Client: The target is Toxin HicA, with this sequence: MTRRQKLIEKAMNNPAGIRFKELCLLAEHMGFQKRGGKGSHVVYERDGVEEILTFQDHKGMAKPYQVKQMLAVIEKYRLGERE

The starting minibinder is: PSEEELYEIAADALEFYLEQLEKRFPGEEEKQQVLGQRVARQLQGYVKKVLREHPDATLEEVLEGVREIFRQYPEVVTEEEIEELLRELRREFQ

Folding the sequences together gives this model.
């Protein structure tokens, strides 16, 4: 199981336990590009994905609903399946 | 403004909007997510339109588009708050 797959599984089991940097890394591994943001707030976008992802750093942790949104987008667009 | 600056302008505007959204509708996470996603798409789409159709746009022309987007959401941001954001963006990207 790859580190990306382990992170997805961790996020599915415990969205509240995901660090902000882990969520950003996951988005980048799924092909999202950072479209601005400094410090505690970043924006991600990907060609072929309708949703715009915004992540907030809350004392090093990601907000659970943003983690859930990332997971829903991964499933909706079947990202990372042809690795 | 450069492509990078356009995206930073949009990100700063979005951050400001999301802060006002949380103040107006505290604890309403689903409503905040729906309204936040809508504005995020409008701001990203606007940047792409500027890059495609108006690459020579001045900073003031870009900020007018941001103002027009936010004016669609009077329940979230007031005219005074919009002008405060625009002043900050002028200072940062001038």
């Amino acid at each position: 199981m790859t580190r990306r797959q382990k992170l997805i599984e961790k996020a599915m089991n415990n969205p509240a336990g995901i660090r902000f940097k882990e969520l950003c890394l996951l988005a980048e591994h799924m092909g999202f590009q950072k479209r601005g943001g400094k410090g505690s707030h970043v924006v991600y976008e990907r060609d072929g994905v309708e949703e715009i992802l915004t992540f907030q750093d809350h004392k090093g942790m990601a907000k659970p609903y943003q983690v859930k949104q990332m997971l829903a987008v991964i499933e909706k667009y079947r990202l990372g399946e042809r690795e | 403004p450069s492509e990078e600056e356009l995206y930073e302008i949009a990100a700063d505007a979005l951050e400001f909007y999301l802060e006002q959204l949380e103040k107006r509708f505290p604890g309403e996470e689903e409503k905040q997510q729906v309204l936040g996603q809508r504005v995020a798409r409008q701001l990203q789409g606007y940047v792409k339109k500027v890059l495609r159709e108006h690459p020579d746009a001045t900073l003031e022309e870009v900020l007018e588009g941001v103002r027009e987007i936010f004016r669609q959401y009077p329940e979230v941001v007031t005219e005074e708050e919009i002008e405060e954001l625009l002043r900050e963006l002028r200072r940062e990207f001038q």

Consultant: The structures and outcomes here are all computed predictions, with no binding measurements behind them.

Client: What happens with Y7K and Q44E in the binder?

Consultant: Predicted affinity falls sharply. In the starting design, binder Y7 rests against target R35, and binder Q44 against target I52. The mutant cannot be placed reliably on the target, so its contacts are unknown. Lysine near target R35 and glutamate near target E45 could both be repelled, but neither substitution can be singled out. The starting design remains the current lead.

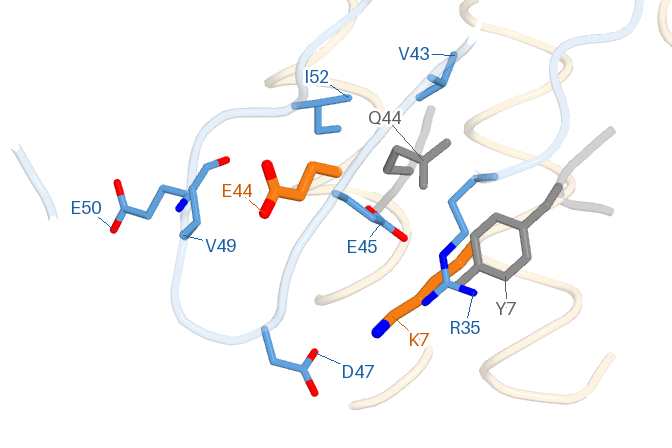
Y7K and Q44E, with old side chains gray, new ones orange and target residues, including R35, E45 and I52, blue. Each close-up shows one of several predicted models, with close polar atoms joined by dashes; a bond that most other predictions lack is treated as absent in the text.

Client: How about E15Y with L18S?

Consultant: The pair is predicted to be harmless but no help, and is not kept. Tyrosine lies against target H41, as the glutamate does. Serine gives up the leucine's faint contact with target T54, while binder R41 gains a hydrogen bond to the backbone of target E50.

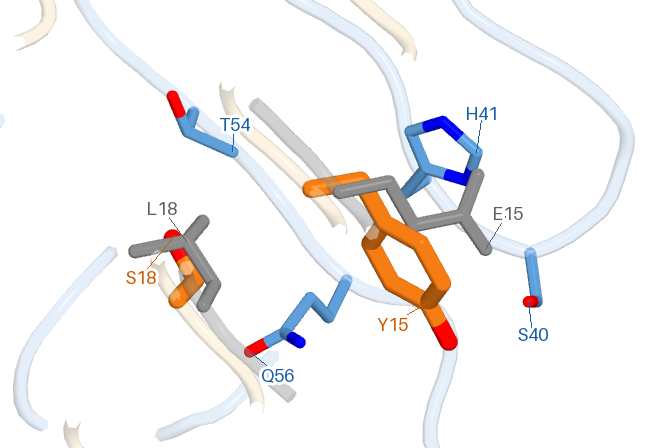
E15Y and L18S beside target S40, H41, T54 and Q56.

Client: And Q44F, in the binder's second helix?

Consultant: It is predicted to improve binding. Glutamine meets only target I52, whereas phenylalanine also reaches R35, V43 and E45. The ring probably covers the nonpolar side chains on these target strands better than an amide can. Binder A11 also settles against target R35 and V43, and binder E8 trades its contacts with target G36 and G37 for a salt bridge to K38. This mutant becomes the current lead.

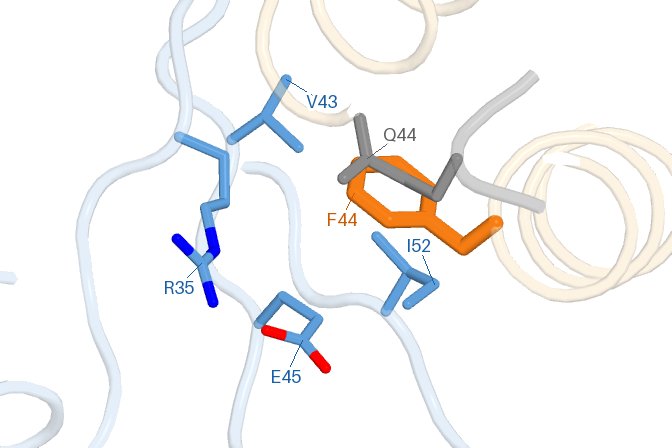
Q44F with target R35, V43, E45 and I52.

Client: What do L14V and E15F do on top of that?

Consultant: Predicted affinity rises, and both join the current lead. Beforehand, binder E15 hydrogen-bonds to the backbone of target G39, S40 and H41. Phenylalanine instead spreads across target H41, V42, V43, T54, F55 and Q56. Binder residue 14 leaves target V43 and only grazes T54, while binder E22 gains a salt bridge with target K63. Burying a ring against the strands is a plausible cause, though this mutant does not separate the substitutions.

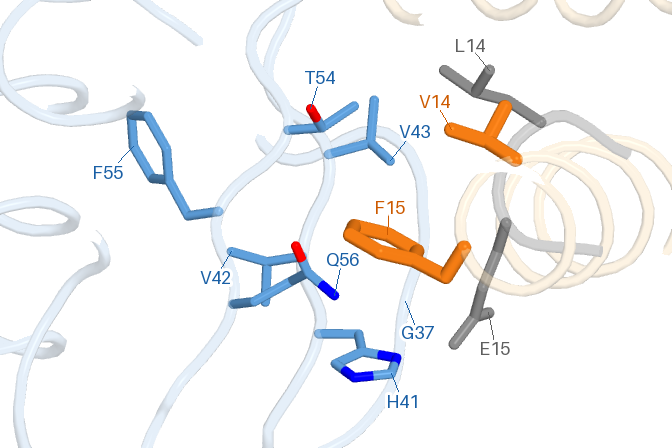
L14V and E15F among target residues including H41, V43, T54 and F55.

Client: What about Y17F?

Consultant: It scores above the current lead and takes its place. Removing the hydroxyl makes this side chain in the first helix less polar, but neither version keeps a consistent contact with the target. Binder Q32 newly meets target Y65, so the effect may be indirect; the contacts offer no clear explanation.

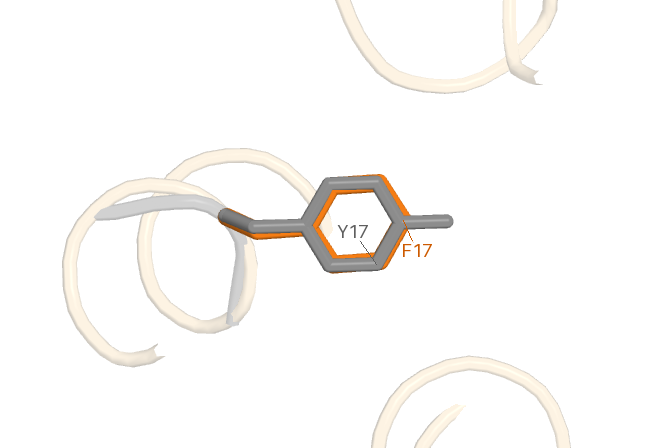
Y17F, with no target residue near enough to be drawn.

Client: How does R41Y fare?

Consultant: That substitution is predicted to be harmful and is dropped. Binder R41 forms a salt bridge with target E50, whereas tyrosine only brushes E50 and I52. Binder Q37 also loses its packing against target I52. This acidic target loop seems to prefer a positive partner to a neutral ring.

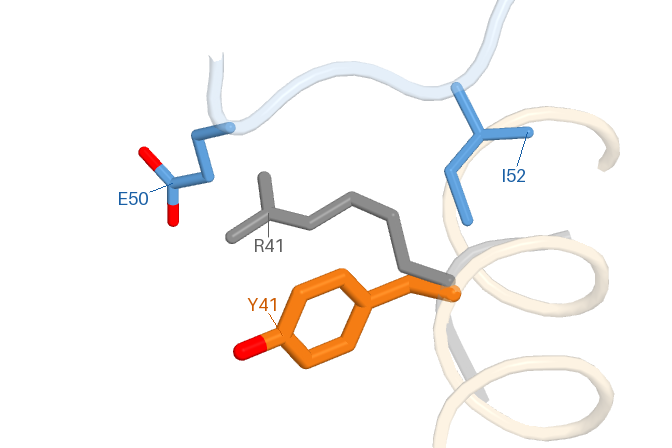
R41Y next to target E50 and I52.

Client: What is the effect of F15E with Q32K?

Consultant: Together they are predicted to impair binding severely, so the current lead stays. Glutamate exchanges the ring's broad contact with the strands for backbone hydrogen bonds to target G39 and S40, and the binder shifts position. Lysine loses the contact that binder Q32 makes with target Y65. Uncovering the strands is probably costly, although Q32K may share the blame.

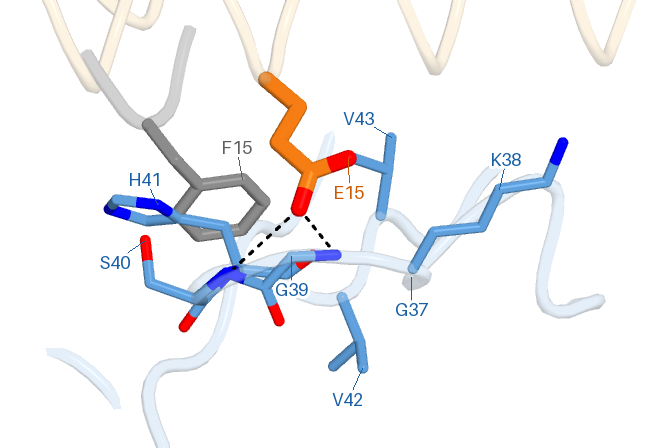
F15E beside the target stretch from G37 to V43.

Client: And Q37R combined with F44V?

Consultant: This mutant scores far below the current lead and is set aside. Binder Q37 fits against target E51 and I52 and hydrogen-bonds to the I52 backbone, while arginine merely skims target Q69. Valine at binder position 44 keeps target I52 but no longer reaches V43. Binder E29 and Q32 also stop resting on target Y65. Any of these losses could contribute.

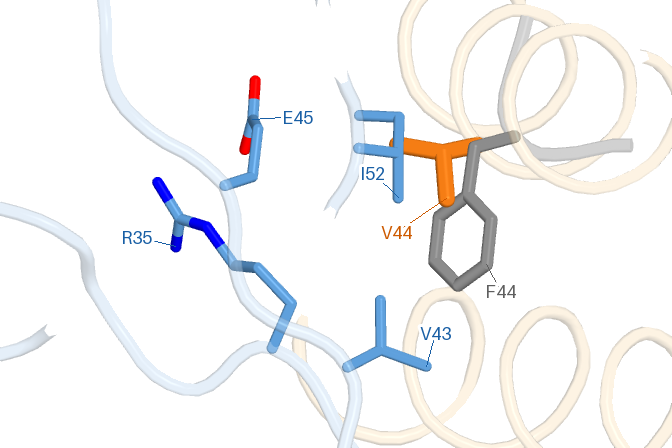
F44V with target R35, V43, E45 and I52.

Client: What does F15L do?

Consultant: Predicted affinity is about unchanged, and the current lead keeps F15. The binder shifts so that leucine lies against target G37, K38, H41 and V43. Binder L18 now covers target T54, and binder A11 meets target R35 and V43, although the salt bridge to target K63 is lost. A smaller hydrophobic side chain apparently suffices when its neighbors take up some of the packing.

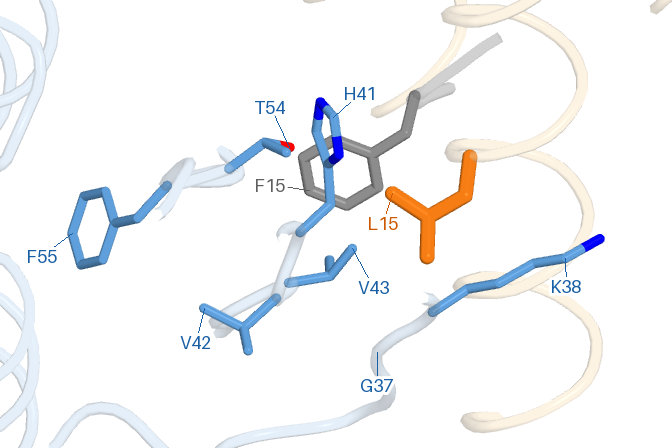
F15L among target residues including G37, K38, H41 and V43.

Client: How about L18I and Q37V?

Consultant: They are predicted to be very harmful, and neither is kept. Isoleucine sits more firmly on target T54 than leucine does, but valine has only glancing contact with target E51 and Q69. Its side chain cannot replace the glutamine's hydrogen bond to the backbone of target I52. That is the likelier cause, though the pair alone cannot establish it.

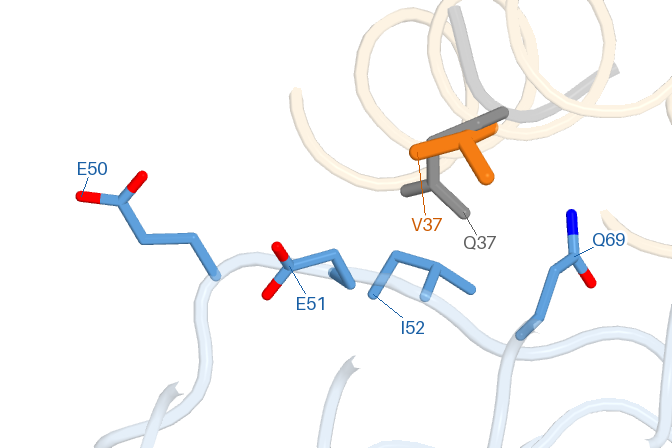
Q37V near target E50, E51, I52 and Q69.

Client: And Q37S by itself?

Consultant: Predicted affinity drops steeply, so Q37 stays. Serine hydrogen-bonds to target Q69, but gives up the packing against target E51 and I52 and the bond to the I52 backbone. The salt bridge between binder R41 and target E50 goes too. This single substitution shows that position 37 matters in its own right. Polarity seems insufficient without the reach of glutamine's amide.

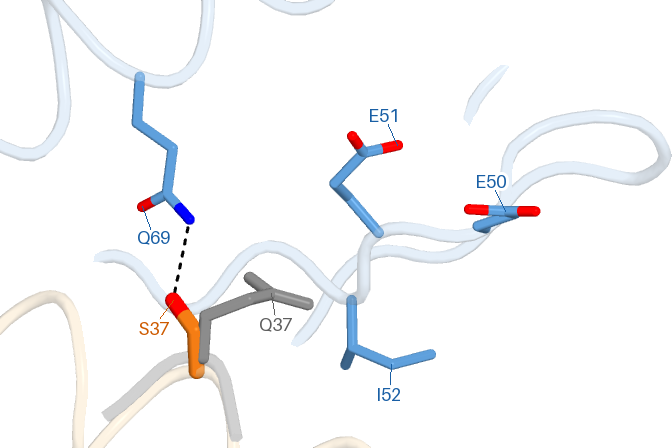
Q37S with target E50, E51, I52 and Q69.

Client: What happens with Q33F?

Consultant: It is predicted to impair binding and is not carried forward. Binder Q33 leans on target Y65, while phenylalanine meets target Q69 instead. Binder Q32 also loses its packing with target Y65, as does binder Q37 with target I52. The ring appears to disturb more than it adds beside this target helix.

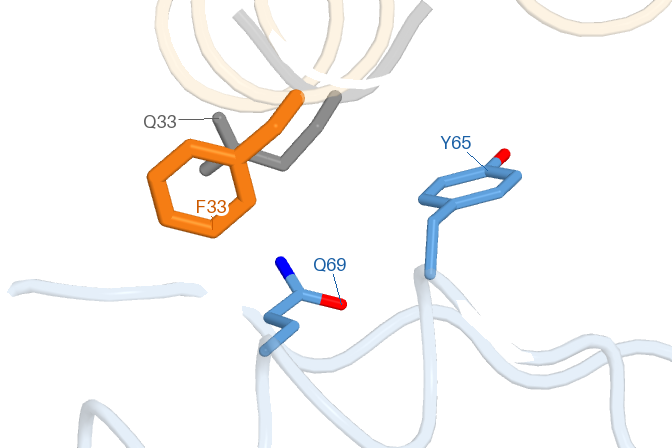
Q33F beside target Y65 and Q69.

Client: What about E29L?

Consultant: The mutant scores below the current lead, which is retained. Binder E29 lies against target Y65 and forms a salt bridge with target K68. Leucine holds neither contact, and binder Q32 parts from target Y65 as well. The charge pair may help hold this end of the binder's second helix against the target.

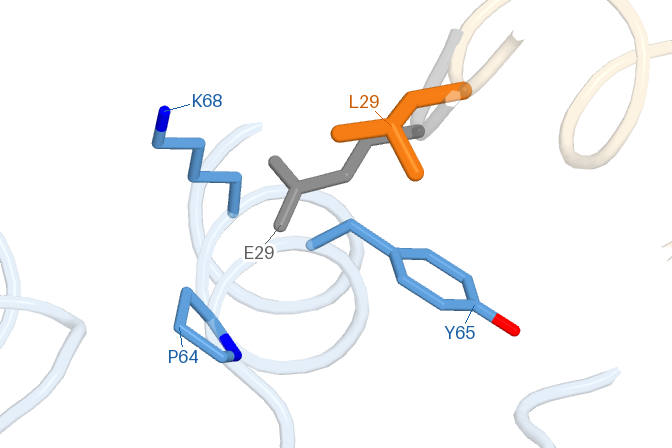
E29L near target P64, Y65 and K68.

Client: How do R41H and F44I fare together?

Consultant: Predicted affinity falls, and both are discarded. The binder's new histidine touches target E50 and I52 and hydrogen-bonds to the E50 backbone, but the arginine's salt bridge is gone. Isoleucine, like valine earlier, keeps target I52 and loses V43. Binder E29, Q32 and Q33 all lose their packing against target Y65. Reduced charge attraction and shorter hydrophobic reach are both plausible reasons.

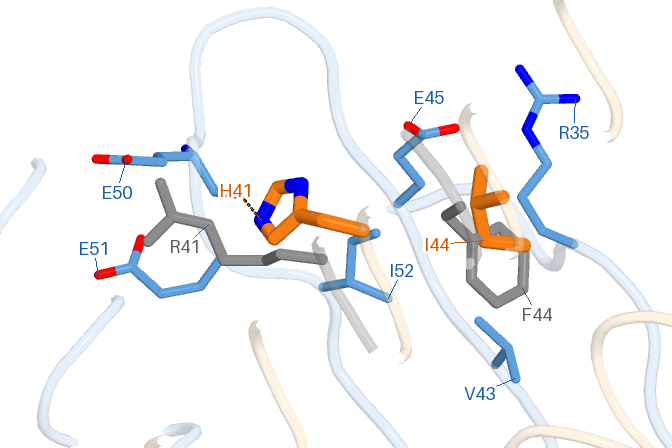
R41H and F44I with target residues including V43, E50 and I52.

Client: And E3G with V14Q?

Consultant: That combination is predicted to impair binding strongly and is not adopted. The contacts do little to explain it: binder position 3 has no lasting target contact either way, and position 14 only grazes target T54 in both forms. Elsewhere, binder L18 gains packing with target T54, and binder Q32 loses target Y65. Glycine might weaken the first helix, or glutamine might suit its surroundings poorly, but both ideas are conjecture.

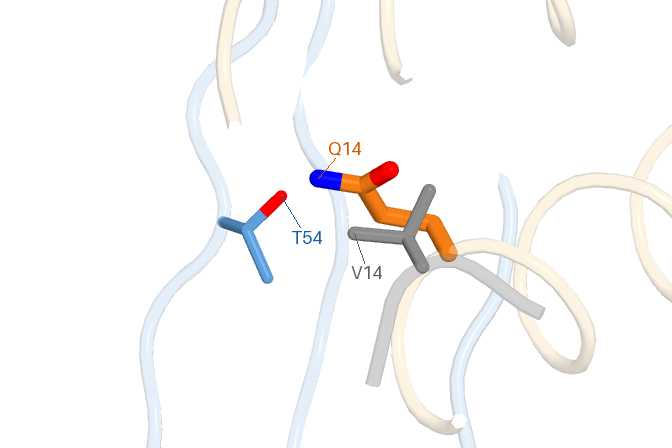
V14Q beside target T54.

Client: What does F15Q do?

Consultant: It is predicted to be harmful, so F15 stays. Glutamine touches target H41 and hydrogen-bonds to its backbone, but abandons the rest of the strand surface under the ring. Since leucine is tolerated here, hydrophobic coverage seems to be worth more than an added hydrogen bond.

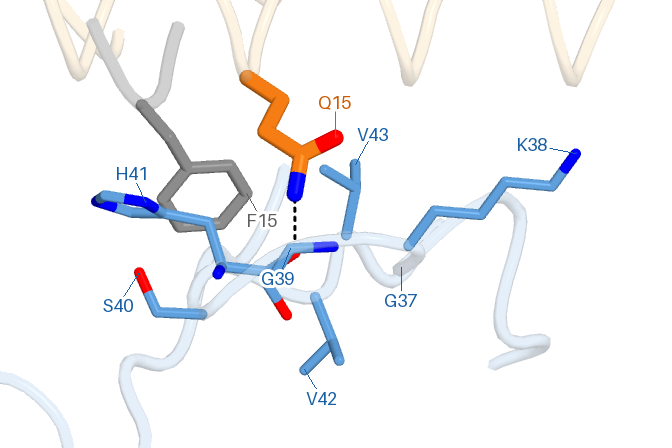
F15Q alongside target residues G37 through V43.

Client: Which design comes out best overall?

Consultant: The current lead, carrying Q44F, L14V, E15F and Y17F. It scores far above the starting design, and its interface is predicted with confidence. Its sequence is: PSEEELYEIAADAVFFFLEQLEKRFPGEEEKQQVLGQRVARQLFGYVKKVLREHPDATLEEVLEGVREIFRQYPEVVTEEEIEELLRELRREFQ

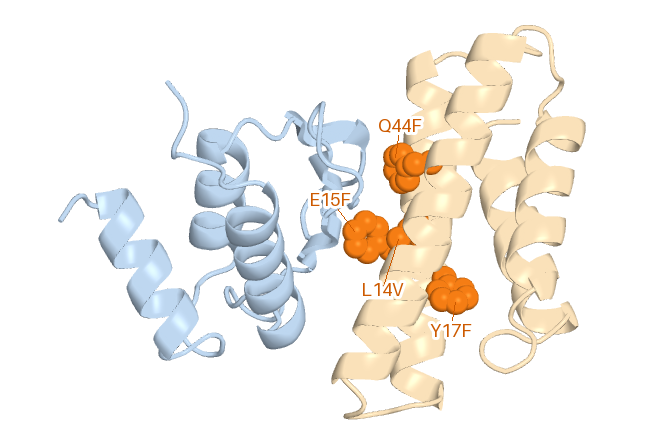
The final complex, with the target pale blue, the binder pale orange and the side chains changed by L14V, E15F, Y17F and Q44F as orange spheres.

Client: So what does this target want from a binder?

Consultant: The predictions favor hydrophobic cover for the target's strands, flanked by well-placed polar contacts. At binder position 15, they favor phenylalanine or leucine over target H41 and V43; tyrosine, seen only alongside L18S, brings no gain. At binder position 44, they favor phenylalanine, which spans target V43 and I52 where valine and isoleucine fall short. Binder position 37 is best left as glutamine, bonded to the backbone of target I52, since every mutant replacing it scores far lower.

Around that center, the predictions favor complementary charges, with binder R41 facing target E50 and binder E29 facing target K68, along with binder Q33 against target Y65. Phenylalanine is also preferred to tyrosine at binder position 17, despite lacking a direct contact. The changes to avoid are glutamine or glutamate at binder positions 15 and 44, replacement of Q37, and hydrophobic or aromatic side chains in place of the binder's polar residues at 29, 33 and 41.